# Fitting a minibinder to the charged and oily faces of NPr

The site on the phosphocarrier protein NPr from Alphaproteobacteria posed a mixed chemical problem. Arginines and a histidine lay beside an oily patch of methionine and isoleucine. Charged groups give up water reluctantly unless they find partners, whereas oily groups favor burial, and one small binder had to accommodate both.

Target sequence: MRRTAWQATVAEPAIQPVPHRMDVGIVNQRGLHARAAAKFVTVAEKFDAGVDVTHAGMTVSGHSIMGLMMLGAGRGETITITTTGPQGPQALAALARLVGAGFDEDD

Starting minibinder, 86 residues: SDEEEEADAEQDAEELLEVPGATNNMLLQLMLLDATRFAKKGMDVKKGWERLLEIMKEKGLPDDRFNDVKEKSKKIVDEVIAKANQ

Here is the predicted structure of the unmutated complex.
Amino acid sequence: MRRTAWQATVAEPAIQPVPHRMDVGIVNQRGLHARAAAKFVTVAEKFDAGVDVTHAGMTVSGHSIMGLMMLGAGRGETITITTTGPQGPQALAALARLVGAGFDEDD
Amino acid sequence: SDEEEEADAEQDAEELLEVPGATNNMLLQLMLLDATRFAKKGMDVKKGWERLLEIMKEKGLPDDRFNDVKEKSKKIVDEVIAKANQ
């Protein structure tokens, strides 16, 4: 027998589910204020996904407007969005687009 | 300044009420945050709470939602005031 069977097992690692993470810049004038936080939560709730948001070493749930507002992330600052779960990648893409679009606000 | 904090709280309430699908729980979280901030600065928590309720009525929050928010937020505000008086 060749070593093909055990090499194929070793040489073909399955892609393991991992948390998806992206750093996104705040571009709207008022940052993570009430309207922006509510839009973020509303988008996050569309997905079967855990969402964490980190700013300046503080991590809050992306499903909590109070948490998001307490981060105090303002224009020109960066937040890290971390998603998990079955729709983690889709949630991350949608949330990153929302943040990068300035929460669809006219500044 | 106290005037700036009051204006910020009012603007936040108006903005949240304009978001489609904004829930009573979101409104209550905002009111807890504002009450806590007012208490920390020695501002009039009850006055701020009454003003936020006024805005919700002016913006047309349906009576059943308004009554629910008013009842639950009163408990929140009473606790914030009680803690601030210790």

Nothing here was measured at the bench; all structures and binding effects were computed predictions.

In the starting model, the binder's helix 1 faced the charges. Its Asp12 formed a salt bridge with target Arg30, Glu18 paired with target Arg35, and Glu15 bridged both arginines while hydrogen-bonding to target His33. Helix 2 covered the oily patch of target Ile65, Met66 and Met69. Each mutant carried several swaps in the binder and was compared with its parent, the best design so far, here called the incumbent.

## Helix 1 and the target's arginines

Engineered into the starting design, glutamate 5 to aspartate, alanine 7 to glutamate and valine 69 to isoleucine loosened predicted binding. None of these positions, in helices 1 and 4, had touched NPr steadily, and the mutant could not be placed on the target with confidence. The contacts offered no explanation.

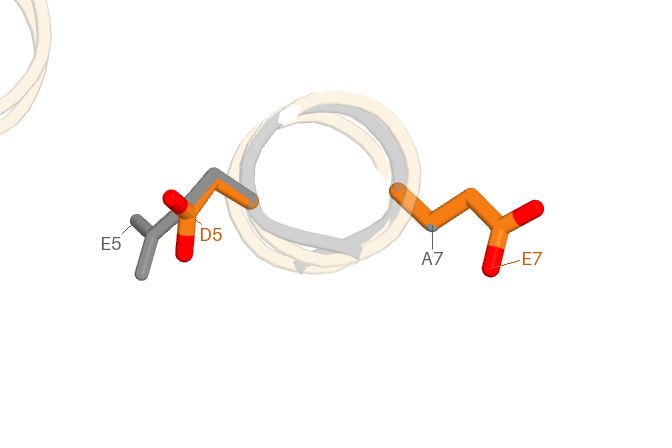
Alanine 7 to glutamate and glutamate 5 to aspartate are laid onto the earlier pose, with old side chains gray, new ones orange and no target residue (otherwise blue) near enough to draw. Throughout, dashed lines are the polar contacts of just the one model drawn; some don't hold up in repeat predictions, and the text doesn't count them.

Per the model, binding after glutamate 15 to aspartate, glutamate 18 to lysine and leucine 30 to valine moved downward. No reliable pose emerged, so only the old contacts offered clues. Aspartate may have fallen short of the arginines, lysine brought a positive charge to a position facing target Arg35, and valine had less reach than the leucine that had rested on target Met69.

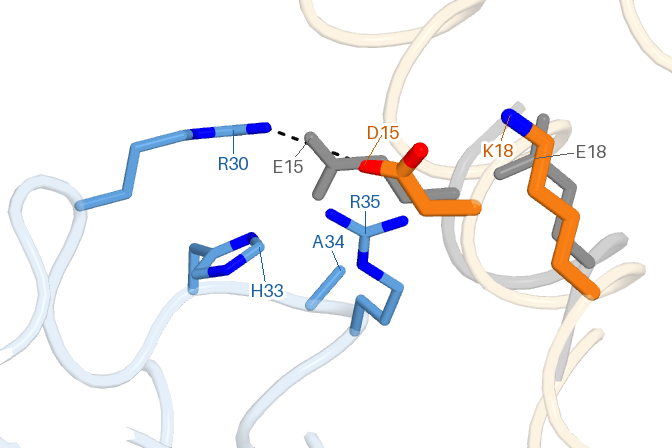
Glutamate 15 to aspartate and glutamate 18 to lysine are shown with target Arg30, His33, Ala34 and Arg35.

## Helix 2, the methionine patch and the helices behind

Together, methionine 26 to glutamate, lysine 46 to leucine, glutamate 58 to aspartate and phenylalanine 66 to tyrosine strengthened predicted binding, and this mutant became the incumbent. Only position 26 touched NPr: its methionine had lain against target Val41 and Ile65, whereas the glutamate met target Met66, presumably through its hydrocarbon stem.

The pose also shifted. Binder Gln11 gained a hydrogen bond to target Arg30, binder Val19 left target Arg35 and Ala38, and binder Gln29 lost its hydrogen bond to target Ser64. The gain may have come from this reseating, but no single swap could be credited.

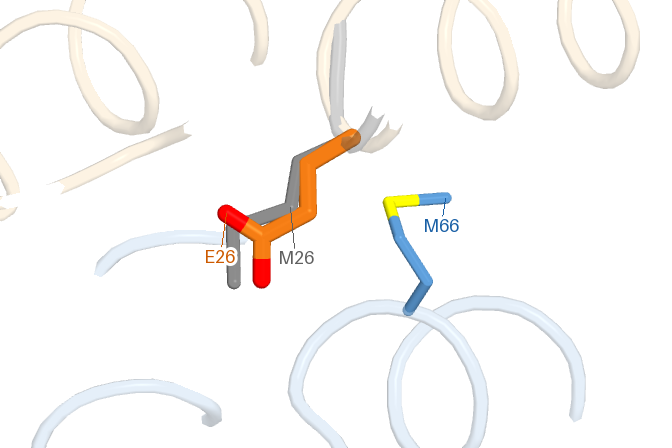
Methionine 26 to glutamate is shown beside target Met66, with the old binder laid onto the new pose.

In the presence of glutamine 11 to aspartate, threonine 23 to serine, arginine 37 to lysine and arginine 65 to glutamine, modelled binding appeared greatly diminished. The mutant's placement was uncertain. Binder Gln11 had hydrogen-bonded to target Arg30, and binder Arg37 had grazed target Met69 and Gly72; the other two had made no lasting contact. Disturbing Gln11 was a plausible cause, even though an acid might seem a natural partner for arginine.

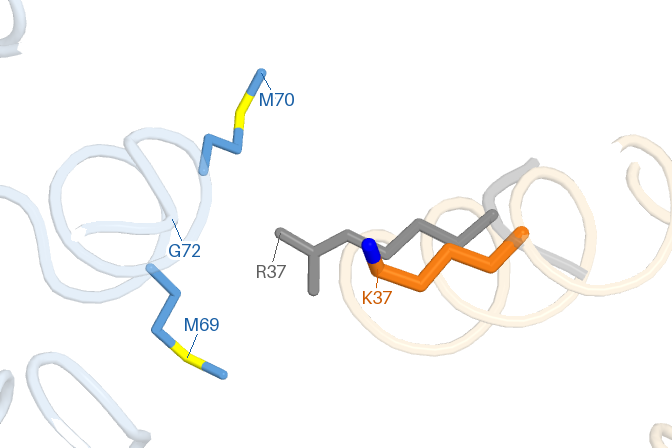
Arginine 37 to lysine is laid onto the earlier pose near target Met69, Met70 and Gly72.

Built into the incumbent, leucine 33 to methionine, glycine 48 to leucine and glutamate 50 to aspartate loosened computed binding. Binder Leu33 had no steady contact in the incumbent, while the methionine reached target Met70 in a shifted pose. The two helix 3 swaps stayed clear of NPr. An added oily contact was thus no guarantee of a better design.

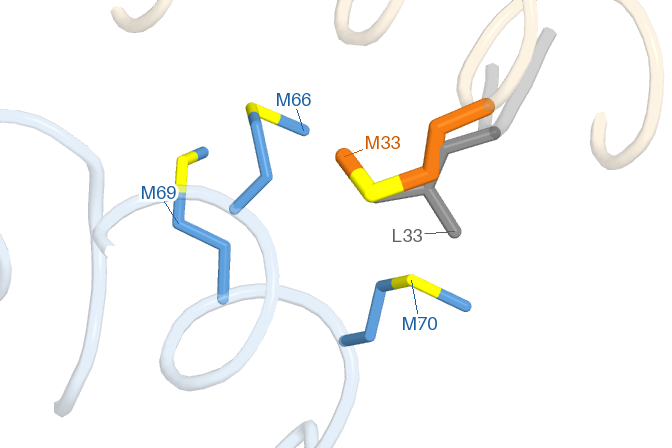
Leucine 33 to methionine is shown with target Met66, Met69 and Met70.

After glutamate 50 to aspartate, glutamate 54 to lysine and proline 62 to serine, predicted binding moved sharply downward. The pose shifted, although none of these residues engaged NPr before or after. Aspartate favors helices less than glutamate does, and losing a proline frees a loop, so a less stable scaffold was one possible reading.

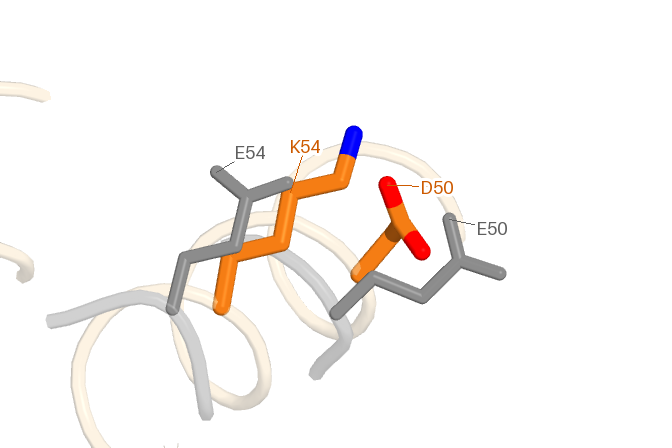
Glutamate 50 to aspartate and glutamate 54 to lysine are shown with no target residue close enough to draw.

Combining leucine 33 to methionine, glutamate 50 to aspartate and proline 62 to serine weakened predicted binding. The pose moved again, and binder Met33 lay against target Met69 and Met70, while the other two positions remained out of contact. Binder Asp50 was common to this mutant and the previous two, which made it a suspect, though it was never tested alone.

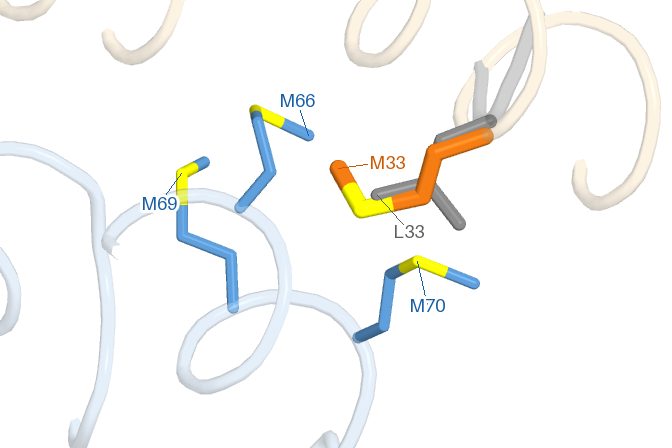
Leucine 33 to methionine appears beside target Met66, Met69 and Met70.

## The acidic face of helix 1 and the adjoining loop

With glutamine 11 to tryptophan, aspartate 12 to valine, glutamate 15 to glutamine and glutamine 29 to valine, computed binding appeared much diminished. No trustworthy pose was found. In the incumbent, Asp12 and Glu15 had supplemented their salt bridges with hydrogen bonds to the backbone of target Ala34 and Arg35, respectively. Valine could supply neither kind of bond, and glutamine lacked the charge, so this network probably suffered.

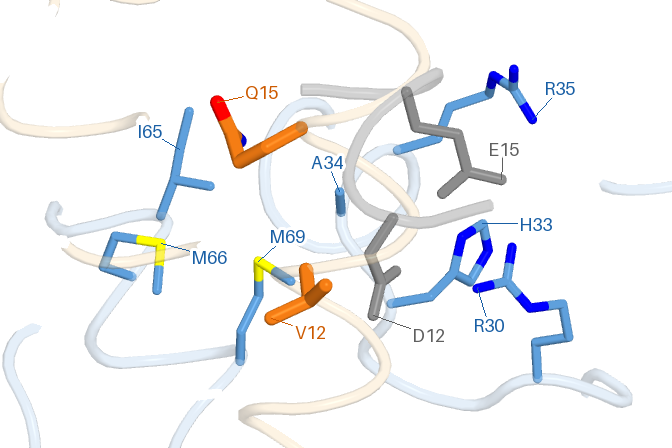
Glutamate 15 to glutamine and aspartate 12 to valine are laid onto the earlier pose, with target residues including Arg30, His33, Ala34 and Arg35.

Introduced into the incumbent, alanine 13 to leucine, valine 19 to isoleucine, methionine 56 to leucine and valine 69 to isoleucine greatly loosened predicted binding. Only Val19, in the binder's loop, had touched NPr, at target Ile65, and the mutant could not be positioned reliably. All four swaps kept an oily character, so altered size or branching may have upset packing in the loop or within the binder.

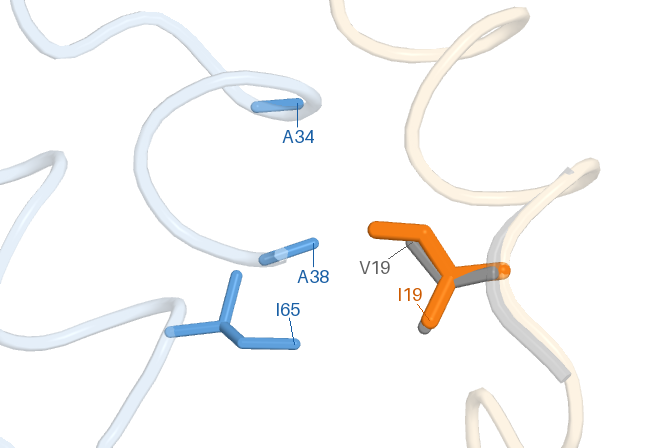
Valine 19 to isoleucine is shown with target Ala34, Ala38 and Ile65.

Per the model, binding after glutamine 11 to tryptophan, aspartate 12 to tryptophan and glutamate 15 to threonine moved far downward. The binder's position was again unresolved. All three original residues had engaged target Arg30. Bulky rings and a short neutral side chain offered that arginine no countercharge, which likely contributed to the loss.

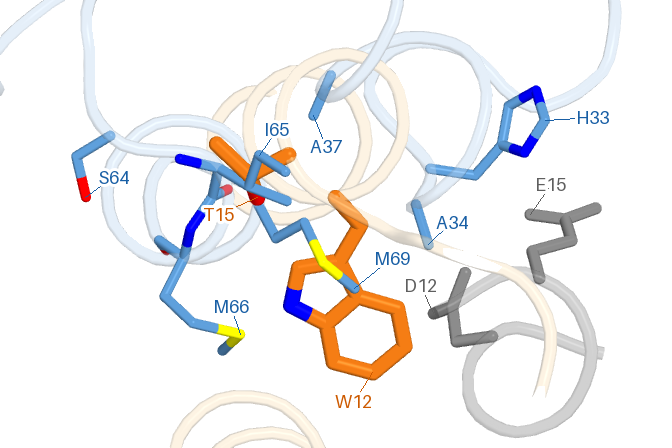
Glutamate 15 to threonine and aspartate 12 to tryptophan are laid onto the earlier pose, with target residues including His33, Ala34, Ile65 and Met69.

Changing aspartate 12 to threonine, glutamate 15 to arginine, glutamate 18 to glutamine and leucine 30 to proline severely weakened predicted binding. The model settled on no convincing pose. Every acid that had bridged the target's arginines was gone, and one had become positive. Proline also replaced a leucine resting on target Met66 and, lacking a backbone amide hydrogen, may have distorted helix 2.

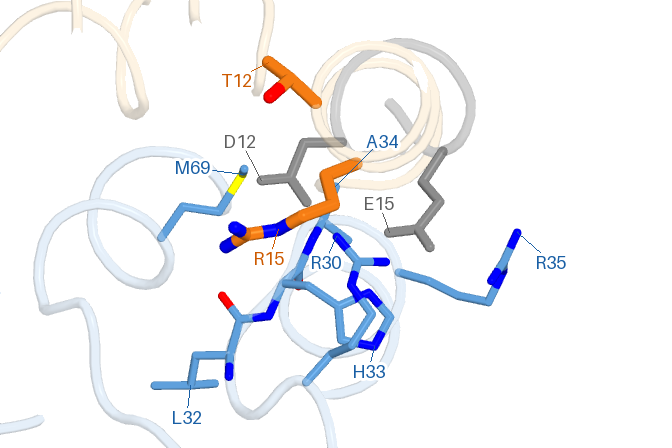
Glutamate 15 to arginine and aspartate 12 to threonine are laid onto the earlier pose, with target residues including Arg30, His33, Ala34 and Arg35.

## Positions in and around the contact face

In the presence of glutamate 5 to aspartate, aspartate 34 to tyrosine and glycine 48 to leucine, predicted binding appeared greatly enhanced, and all three swaps passed into the new incumbent. The pose shifted, but none of them touched NPr steadily before or after, so direct contacts did not explain the gain.

Replacing a flexible glycine in helix 3 and an aspartate in helix 2 might have firmed the fold. However, binder Asp5 and Leu48 had each appeared in a losing mutant, so any benefit from them depended on their company or had been masked. Binder Tyr34 was the only novel swap, but it was never isolated.

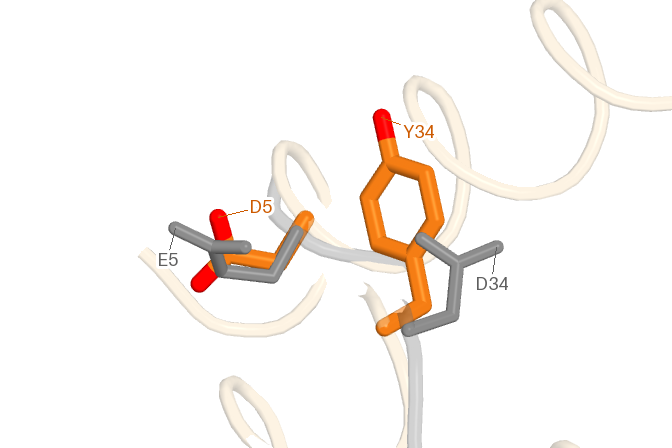
Aspartate 34 to tyrosine and glutamate 5 to aspartate are shown with no target residue within drawing range.

Engineered into this incumbent, glutamate 14 to leucine, glutamate 15 to aspartate, leucine 52 to phenylalanine and aspartate 78 to lysine sharply loosened modelled binding. Of these, only position 15 contacted NPr. Aspartate kept the salt bridge to target Arg35 but lost glutamate's links to target Arg30, His33 and the Arg35 backbone. Target Arg30 paired with binder Asp8 and lost its hydrogen bond to binder Gln11. Charge alone seemed insufficient at position 15, where glutamate's extra methylene probably supplied the necessary reach.

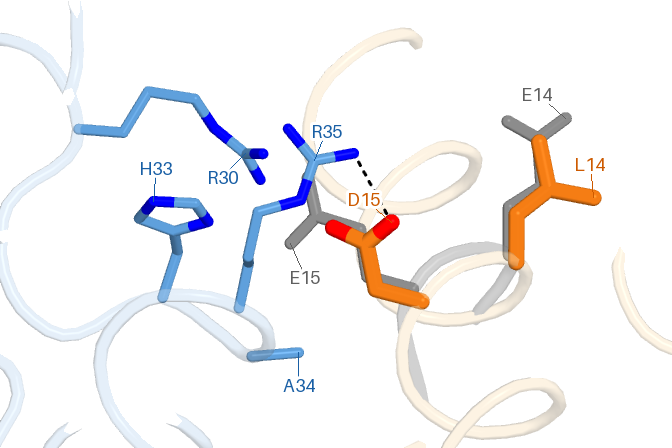
Glutamate 15 to aspartate and glutamate 14 to leucine are shown with target Arg30, His33, Ala34 and Arg35.

Following alanine 13 to leucine, glutamate 14 to lysine, leucine 52 to glutamine and glutamate 79 to aspartate, computed binding moved steeply downward. None made steady contact with NPr in either form. Elsewhere, binder Leu30 gained contact with target Met69, while binder Gln11 again lost its hydrogen bond to target Arg30. Any damage was apparently indirect, perhaps passed along through the packing of the helices.

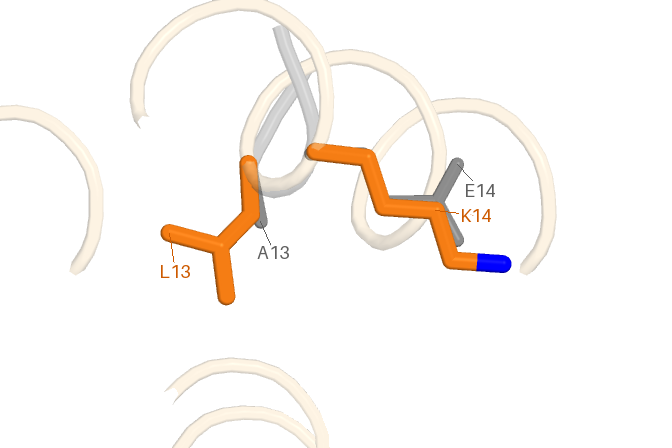
Alanine 13 to leucine and glutamate 14 to lysine are shown with no target residue near enough to include.

## The edge of the oily patch and its supporting scaffold

Swapping valine 19 to isoleucine, glutamate 26 to methionine and glutamine 29 to glutamate greatly weakened predicted binding. The partners stayed the same, target Ile65 for position 19 and target Met66 for the other two, leaving the loss unexplained. Binder Ile19 had now featured in two large losses, although restoring binder Met26 also undid part of an earlier winning set.

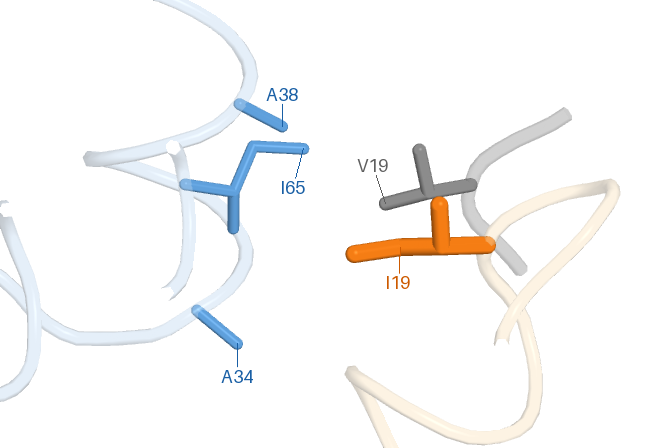
Valine 19 to isoleucine appears beside target Ala34, Ala38 and Ile65.

With aspartate 8 to glutamate, glutamine 29 to glutamate and valine 77 to alanine, modelled binding appeared essentially unaffected, and the incumbent was kept. Position 8 still only brushed target Arg30, position 29 still leaned on target Met66, and position 77 stayed out of contact. Glutamate closely matches glutamine in shape and seemed tolerated at 29, which shifted suspicion for the previous loss toward positions 19 and 26.

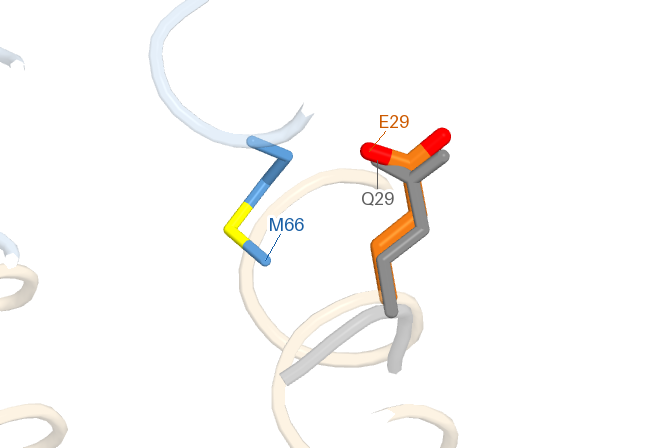
Glutamine 29 to glutamate is shown against target Met66.

Added to the incumbent, alanine 13 to leucine, valine 45 to proline and glutamate 54 to lysine loosened predicted binding. Neither the old nor the new residues touched NPr steadily. Proline may have strained helix 3, but binder Leu13 and Lys54 had also appeared only in losing mutants, so the cause remained open.

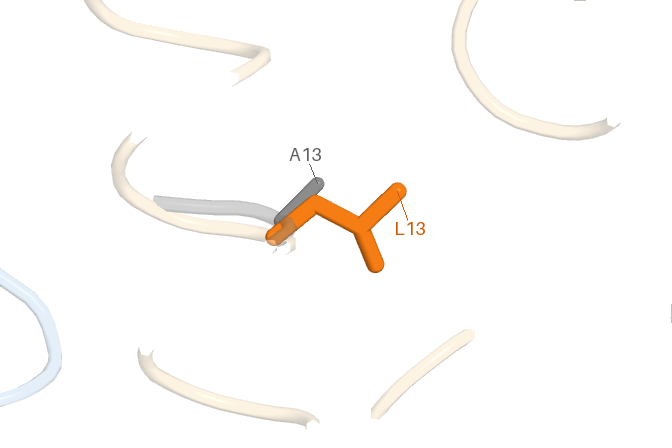
Alanine 13 to leucine is shown with no target residue close enough to draw.

## The whole interface

The best design was the incumbent that combined methionine 26 to glutamate, lysine 46 to leucine, glutamate 58 to aspartate and phenylalanine 66 to tyrosine with glutamate 5 to aspartate, aspartate 34 to tyrosine and glycine 48 to leucine. Its predicted binding was far better than the starting design's, and its interface was modelled with confidence.

Final sequence: SDEEDEADAEQDAEELLEVPGATNNELLQLMLLYATRFAKKGMDVLKLWERLLEIMKDKGLPDDRYNDVKEKSKKIVDEVIAKANQ

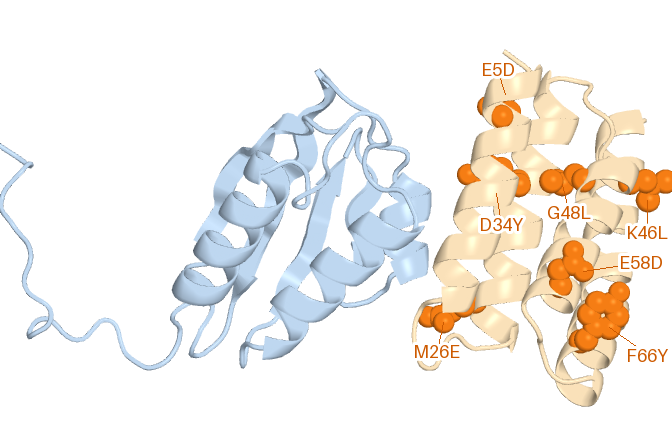
The final complex is shown with the target pale blue, the binder pale orange and the side chains that differ from the start as orange spheres.

The predictions favored an acidic face on the binder's helix 1: Asp12 for target Arg30 and the Ala34 backbone, Glu18 for target Arg35, and a full-length glutamate at 15 spanning both arginines and target His33. Binder Gln11 supported these with a hydrogen bond to target Arg30. At the oily patch, they favored the binder's compact Val19 against target Ile65, with its Glu26, Gln29 and Leu30 around target Met66, where long polar side chains could serve as packing surfaces.

They disfavored mutants that shortened, neutralized or reversed the bridging acids, enlarged position 13 or 19, or placed proline in a helix or aspartate at 50, although each of these swaps came with others. Large predicted changes in both directions also arose away from the interface, so the supporting helices deserved as much care as the residues that touched NPr.